Substitutions in a nanobody directed at a Pedobacter isomerase

The target was an isomerase from Pedobacter cryoconitis, or possibly one domain of it. Its site combined a helical edge, strands bearing nonpolar side chains, and the surrounding loops.

Target sequence: MQTIEESITQYGKAWSTKGLENIKMALKNCWTPVSTYVDTQNDMITGIDDLAAHINELHEQTPGNKLQQLSKVDHHHNSGRFSWEFTGPDGKKIPGMDFLEFNDQNQITSIVGFFGPFTDL

Starting nanobody (VHH): QVQLVESGGGLVQPGGSLRLSCVDSRSVVLRLAMNWYRQAPGKERELVAALLINGSEEYADSVKGRFTISRDNAKNTVYLQMRDLKPEDTAVYYCNLDTLESEGGAPWGQGTQVTVSS

Residues are numbered sequentially along each chain, not by an antibody convention. All structures and outcomes here were computed, and none was tested in the laboratory.

At the start, the binder's Val29 lay against the target's helix, while its Leu30, Leu32, Ile53 and Leu100 met the strands around the target's Phe86, Lys92, Ile94 and Phe115. The binder's Arg31, Asn54, Arg71 and Asn73 formed hydrogen bonds to target loops. Each round was built on, and compared with, the best design so far, called the template.

1. With isoleucine in place of Val29 in CDR1 and phenylalanine in place of Leu100 in CDR3, predicted binding was far weaker. Val29 had rested on the target's Glu57, Leu58 and Gln61, and Leu100 on its Thr62, Phe86 and Lys92. Both substitutions added nonpolar bulk, but the variant could not be placed reliably, so neither could be blamed individually. The starting design remained the template.

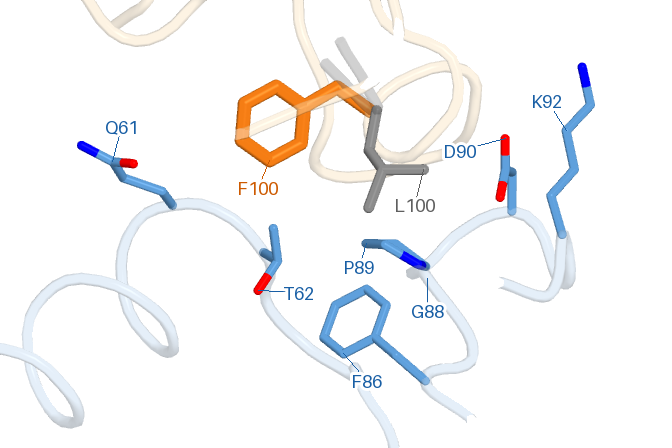
Phenylalanine in place of Leu100 near the target's Thr62, Phe86 and Lys92, with the old side chain gray, the new one orange and target residues blue. These views use one predicted model apiece and draw its polar contacts as dashes; the text follows the consensus of the predictions, so the two can differ.

2. Phenylalanine in place of Leu100, this time alone, gave a far poorer predicted binder. Again no dependable arrangement emerged to replace leucine's contacts. This substitution was therefore enough to upset the starting design, perhaps because the rigid ring did not fit that setting. It was discarded.

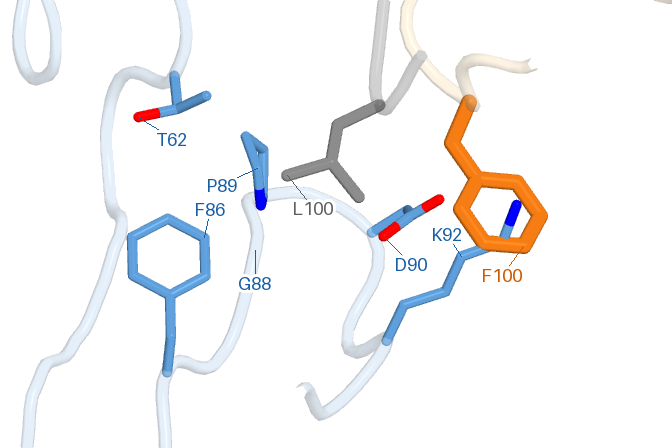
Phenylalanine in place of Leu100, overlaid on the earlier design's pose, near the target's Thr62, Phe86 and Lys92.

3. Serine in place of Glu101 in CDR3 left predicted affinity essentially unchanged. Glutamate had only grazed the target's Gln61, and serine brushed Gln61 and Thr62. The negative charge apparently contributed little at this fringe of the interface, and the template stood.

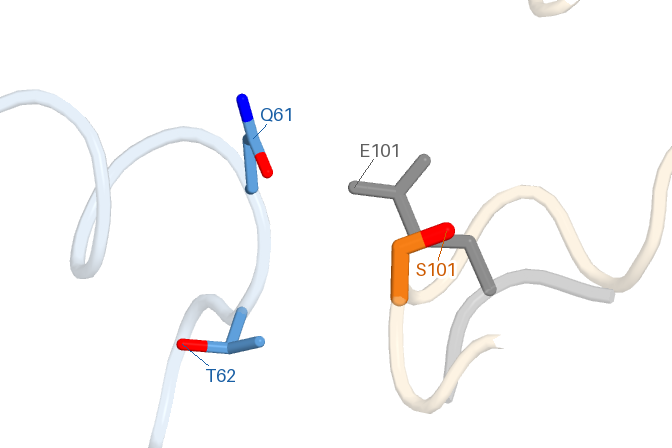
Serine in place of Glu101, with the target's Gln61 and Thr62.

4. When isoleucine was put in place of Val29 and alanine in place of Gly55 in CDR2, predicted affinity rose. Isoleucine kept valine's helix contacts and its backbone hydrogen bond to the target's Gln61, and also reached the target's His54. Alanine settled against the target's Thr40, where glycine had made no lasting contact, although the binder's Leu100 left the target's Thr62. Each added carbon plausibly filled a small gap, but their shares could not be separated. This variant became the template.

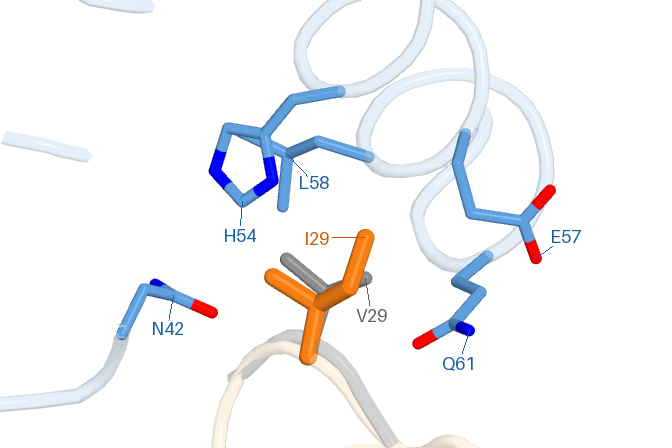
Isoleucine in place of Val29, with the target's His54, Glu57, Leu58 and Gln61.

5. Threonine in place of Ile29, with methionine in place of Ile53 in CDR2, was inferior by the score. Threonine added a side-chain hydrogen bond to the target's Gln61 but packed only on Leu58. Methionine still covered the target's Ile94 and Phe115 and extended to Gly116, yet lost a backbone hydrogen bond to Gln41. The binder's Leu30 also slipped off Ile94. The gains seemed not to repay the losses, and neither substitution was kept.

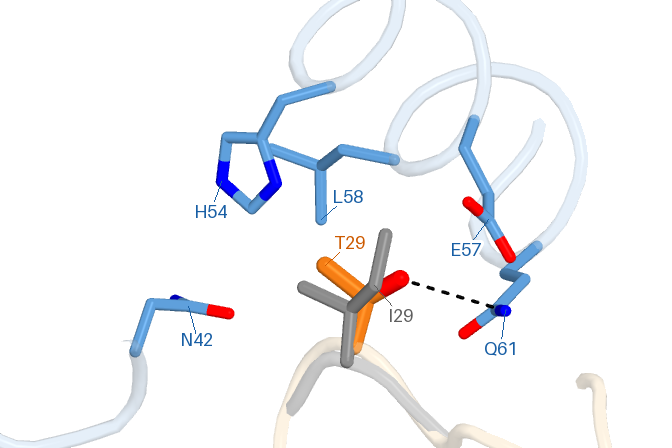
Threonine in place of Ile29, with the target's His54, Glu57, Leu58 and Gln61.

6. With serine in place of Arg31 in CDR1 and tyrosine in place of Asn54 in CDR2, predicted affinity fell sharply. Serine kept a backbone hydrogen bond to the target's Gln41 but lacked the one made by arginine's long side chain. Tyrosine lay on the target's Phe115, Gly116 and Pro117, without asparagine's bond to the Pro117 backbone. The binder's Ile53 lost its bond to Gln41 as well. Added packing was probably a poor exchange for these polar anchors, and the template was retained.

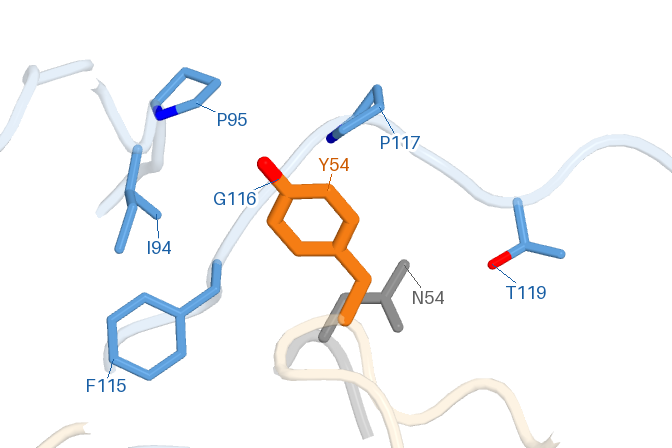
Tyrosine in place of Asn54, with the target's Phe115, Gly116 and Pro117.

7. Glutamine in place of Arg31 and aspartate in place of Leu32, both in CDR1, made predicted binding much weaker. Arginine had been hydrogen-bonded to the target's Gln41, and leucine had leaned on its Lys92. Aspartate might in principle pair with lysine, but no credible complex was obtained. Lost nonpolar contact or glutamine's shorter reach could have been responsible, and both substitutions were dropped.

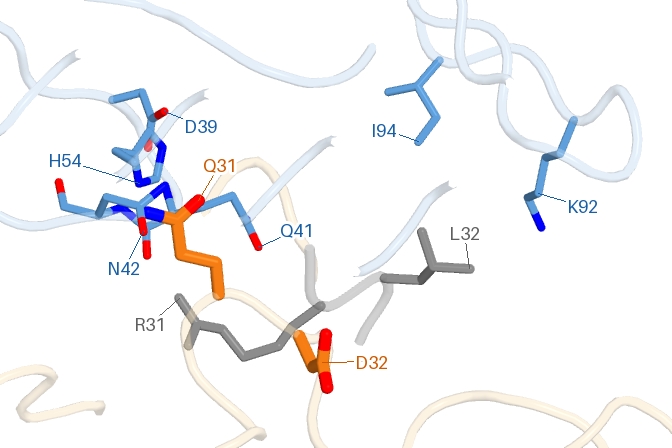
Aspartate in place of Leu32 and glutamine in place of Arg31, overlaid on the earlier design's pose, near the target's Gln41, Lys92 and Ile94.

8. Phenylalanine in place of Ile29, together with valine in place of Leu100, produced a poorer predicted binder. The ring retained the target's His54, Leu58 and Gln61 but lost Glu57. Valine gave up leucine's packing on the target's Phe86 and Lys92 and merely skimmed nearby residues. It was probably too short, although the ring may also have contributed. The template did not change.

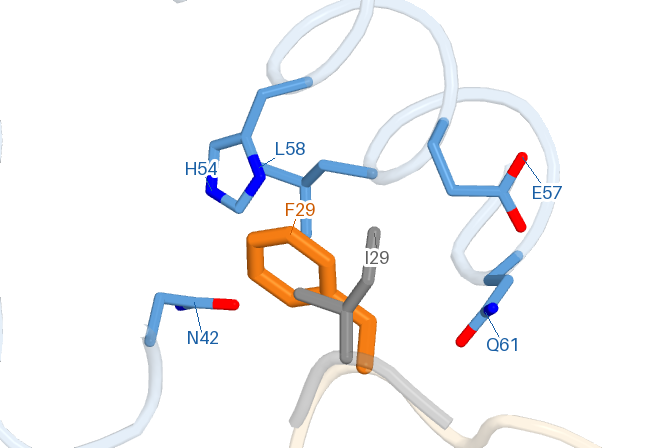
Phenylalanine in place of Ile29, with the target's His54, Glu57, Leu58 and Gln61.

9. With isoleucine in place of Leu30 in CDR1 and phenylalanine in place of Leu100, predicted affinity increased. Ile30 kept the target's Phe86 and Phe115 but exchanged Ile94 for Leu58. Phe100 took up Ile94 and spread over Thr62, Phe86, Gly88, Pro89 and Asp90. The binder's Ile29 gained a backbone hydrogen bond to the target's Asn42, while its Ile53 lost one to Thr40. The ring had fared badly in rounds 1 and 2, so its fit presumably depended on Ile30, Ala55 or both. This design became the template.

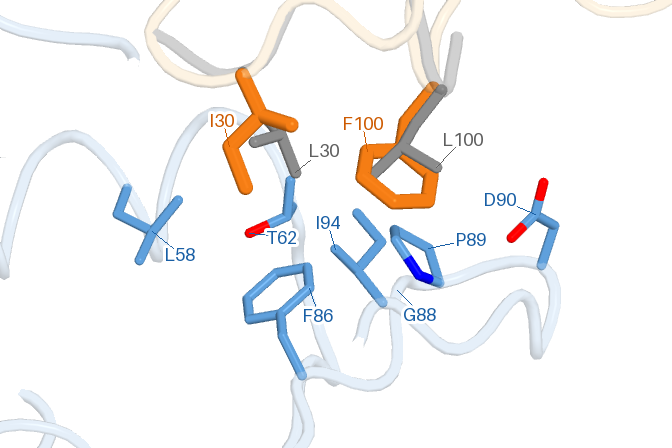
Phenylalanine in place of Leu100 and isoleucine in place of Leu30, with the target's Leu58, Phe86, Pro89 and Ile94.

10. Alanine in place of Val28 in CDR1 and lysine in place of Glu103 in CDR3 led to weaker predicted binding. Valine had scarcely met the target's Gln61, whereas alanine packed on Glu57. However, the binder's Ile29 lost the target's His54 and Glu57 and its bond to Asn42, which suggested that CDR1 had shifted. Small gains at the binder's Asn54 and Asn73 apparently did not compensate. Position 103 made no sustained contact in either form, and the variant was set aside.

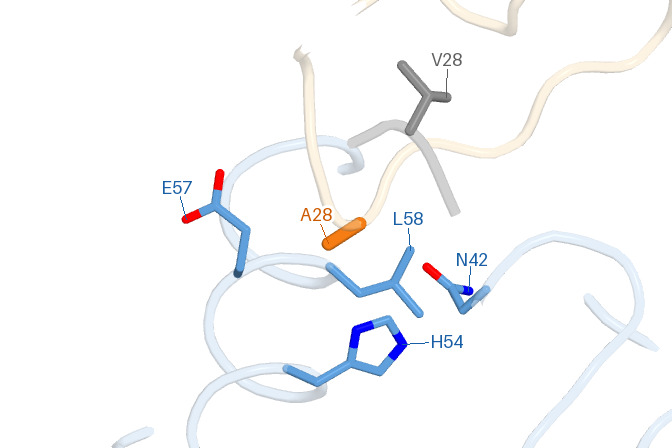
Alanine in place of Val28, with the old binder overlaid on the new pose, near the target's His54, Glu57 and Leu58.

11. Asparagine in place of Ile29, combined with tryptophan in place of Leu32, was far inferior by the score. The template's contacts with the target's helix and with its Lys92 and Ile94 gave way to an uncertain placement. Asparagine may have been too polar for the helix face, or tryptophan too bulky beside the strand. Neither was carried forward.

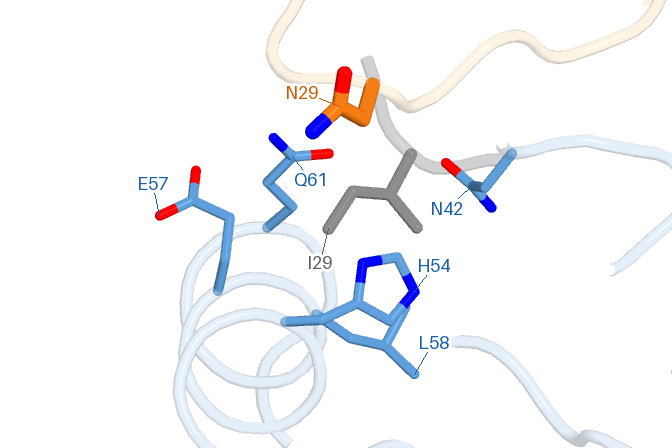
Asparagine in place of Ile29, overlaid on the earlier design's pose, near the target's His54, Glu57, Leu58 and Gln61.

12. Valine in place of Ile29, a return to the starting residue, caused predicted affinity to fall steeply. Isoleucine had spanned the target's helix from His54 to Gln61, and without it no trustworthy complex formed. Valine had been tolerated at the start, so the extra carbon appeared to matter especially in this remodelled interface. Ile29 stayed.

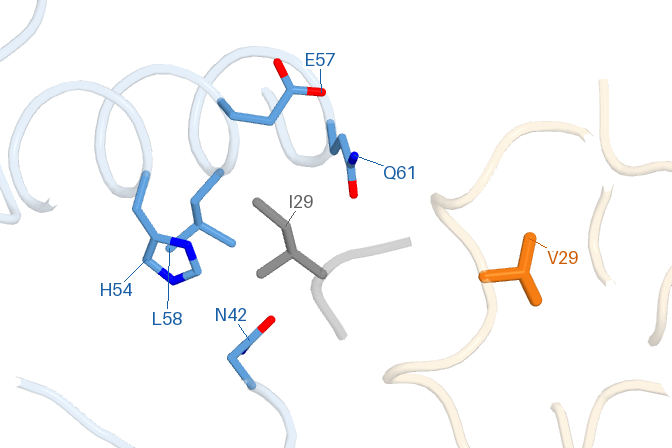
Valine in place of Ile29, overlaid on the earlier design's pose, near the target's His54, Leu58 and Gln61.

13. With methionine in place of Leu32 and aspartate in place of Glu101, the design was a much poorer predicted binder. Leucine had packed on the target's Lys92 and Ile94, while glutamate had hardly reached its Gln61. The variant had no well-defined position on the target. The earlier tolerance of serine at 101 cast suspicion on the more flexible methionine, but did not clear aspartate. The template was kept.

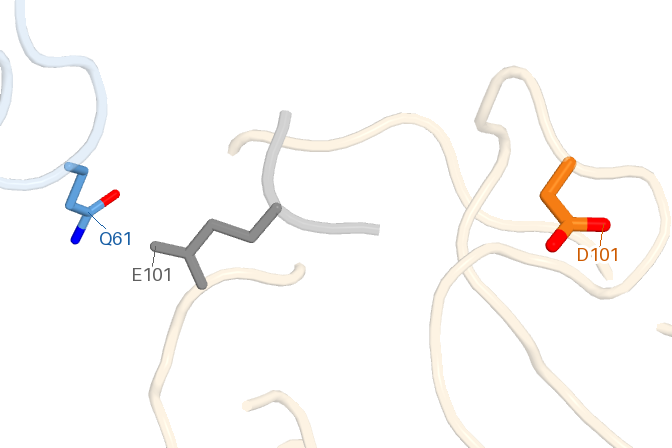
Aspartate in place of Glu101, overlaid on the earlier design's pose, near the target's Gln61.

14. Lysine in place of Glu103, on its own, made no appreciable difference to predicted binding. Neither side chain engaged the target, which probably explained why the charge could be reversed. This pointed to Ala28 as the likely liability in round 10. The template kept Glu103.

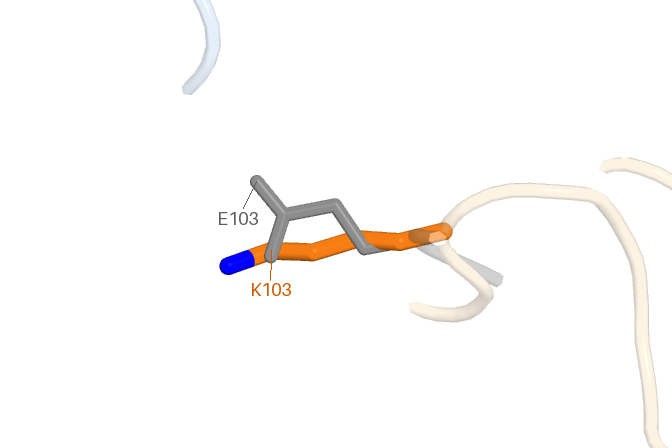
Lysine in place of Glu103, with no target residue near enough to be drawn.

15. When tryptophan was put in place of Ile30, predicted affinity decreased. It retained the target's Leu58, Phe86 and Phe115 and reached Trp84. Although the binder's Ile53 regained its bond to the target's Thr40, its Ile29 and Arg31 lost hydrogen bonds to Asn42 and Gln41, and its Phe100 left Asp90. The large ring seemed to fit only by displacing its neighbours, and it was not adopted.

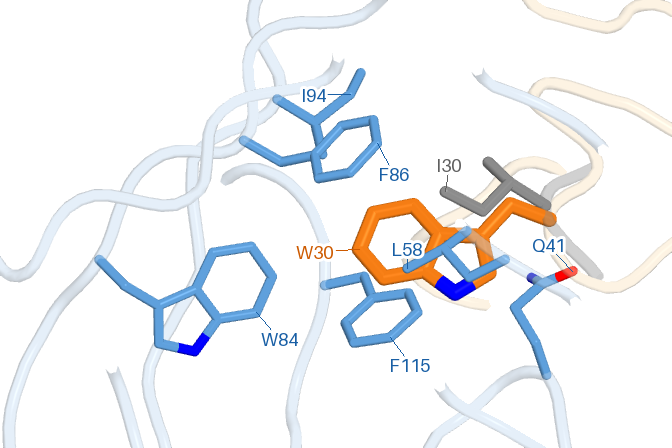
Tryptophan in place of Ile30, with the target's Leu58, Trp84, Phe86 and Phe115.

16. Lysine in place of Ile30 made predicted binding far weaker. Isoleucine had nestled among the target's Leu58, Phe86 and Phe115, whereas the variant could not be located with confidence. Burying a charge among nonpolar side chains is costly and was the likely cause. The template kept Ile30.

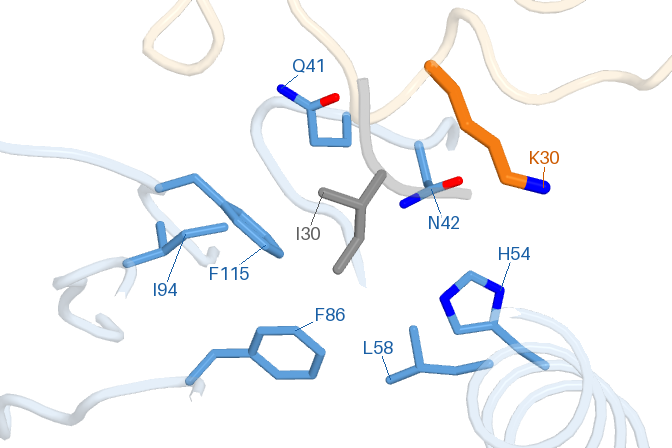
Lysine in place of Ile30, overlaid on the earlier design's pose, near the target's Leu58, Phe86 and Phe115.

17. Asparagine in place of Phe100 was markedly inferior by the score. The ring had covered a broad patch, including the target's Phe86, Pro89 and Ile94, and no reliable complex remained without it. A small polar amide presumably could not replace that surface, so Phe100 was retained.

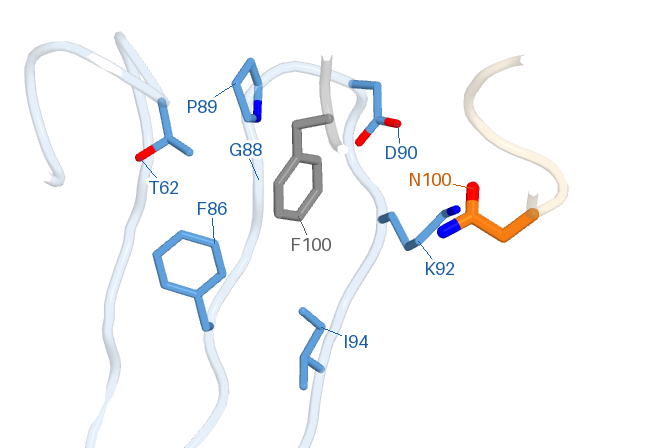
Asparagine in place of Phe100, overlaid on the earlier design's pose, near the target's Phe86, Pro89 and Ile94.

18. With threonine in place of Ile29 and glycine in place of Phe100, predicted affinity decreased greatly. Threonine again hydrogen-bonded to the target's Gln61 and packed only on Leu58. Glycine, having no side chain, made just glancing contact with the target's Pro89 and Asp90. Both nonpolar anchors had shrunk, and each loss probably counted. The template stood.

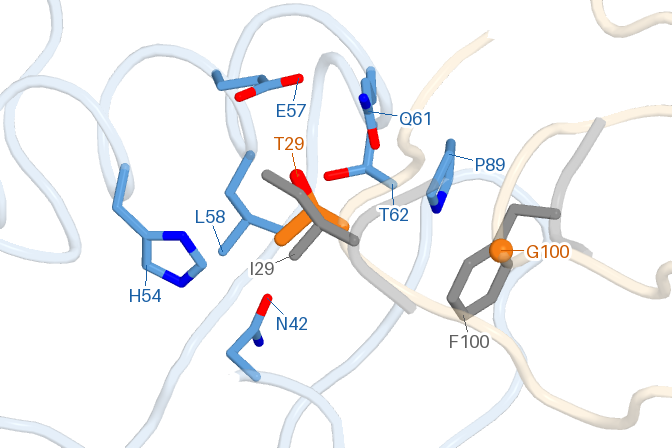
Threonine in place of Ile29 and glycine in place of Phe100, with the target's Leu58, Gln61 and Pro89.

19. Glutamine in place of Met34 in CDR1 gave stronger predicted binding. Neither residue made persistent contact with the target, so the contacts did not explain the gain. An indirect effect on the loop's shape was possible. This variant became the template.

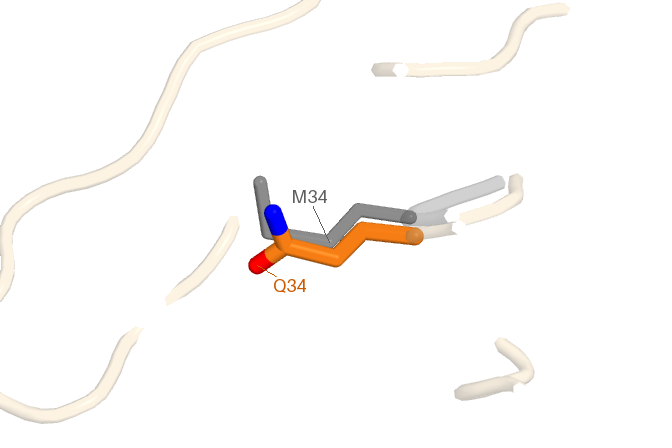
Glutamine in place of Met34, with no target residue near enough to be drawn.

The design from round 19 was the best overall. It carried Ile29, Ile30, Gln34, Ala55 and Phe100, had a confidently modelled interface, and was a far better predicted binder than the starting nanobody.

Final sequence: QVQLVESGGGLVQPGGSLRLSCVDSRSVIIRLAQNWYRQAPGKERELVAALLINASEEYADSVKGRFTISRDNAKNTVYLQMRDLKPEDTAVYYCNLDTFESEGGAPWGQGTQVTVSS

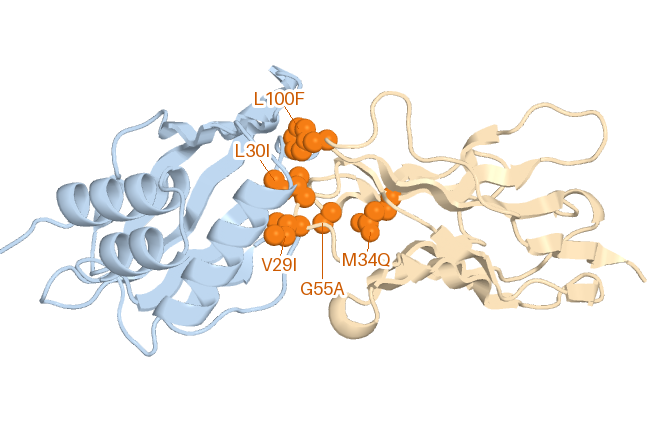
The whole final complex, with the target pale blue, the binder pale orange and the side chains that differ from the start as orange spheres.

For this target, the predictions favored closely fitted nonpolar side chains at three binder positions. Isoleucine suited position 29, along the target's helix from His54 to Gln61, and position 30, against its Leu58, Phe86 and Phe115. Phenylalanine suited position 100, over the target's Phe86 to Ile94, but succeeded only in designs that also carried Ile29, Ile30 and Ala55. The binder's Leu32 and Ile53 completed the packing around the target's Ile94 and Phe115.

Around this core, the predictions favored preserving hydrogen bonds: from the CDR1 backbone to the target's Asn42 and Gln61, from Arg31 and the Ile53 backbone to its Gln41, from Asn54 to its Pro117 and Thr119, and from framework Asn73 to its Asp43. Glutamine was preferred to methionine at binder position 34, while serine at 101 and lysine at 103 mattered little. The predictions argued against smaller or polar residues at 29 and 100, lysine or tryptophan at 30, and probably alanine at 28. Every variant that replaced Arg31, Leu32, Ile53 or Asn54 also fared worse, although none of those substitutions was tried alone.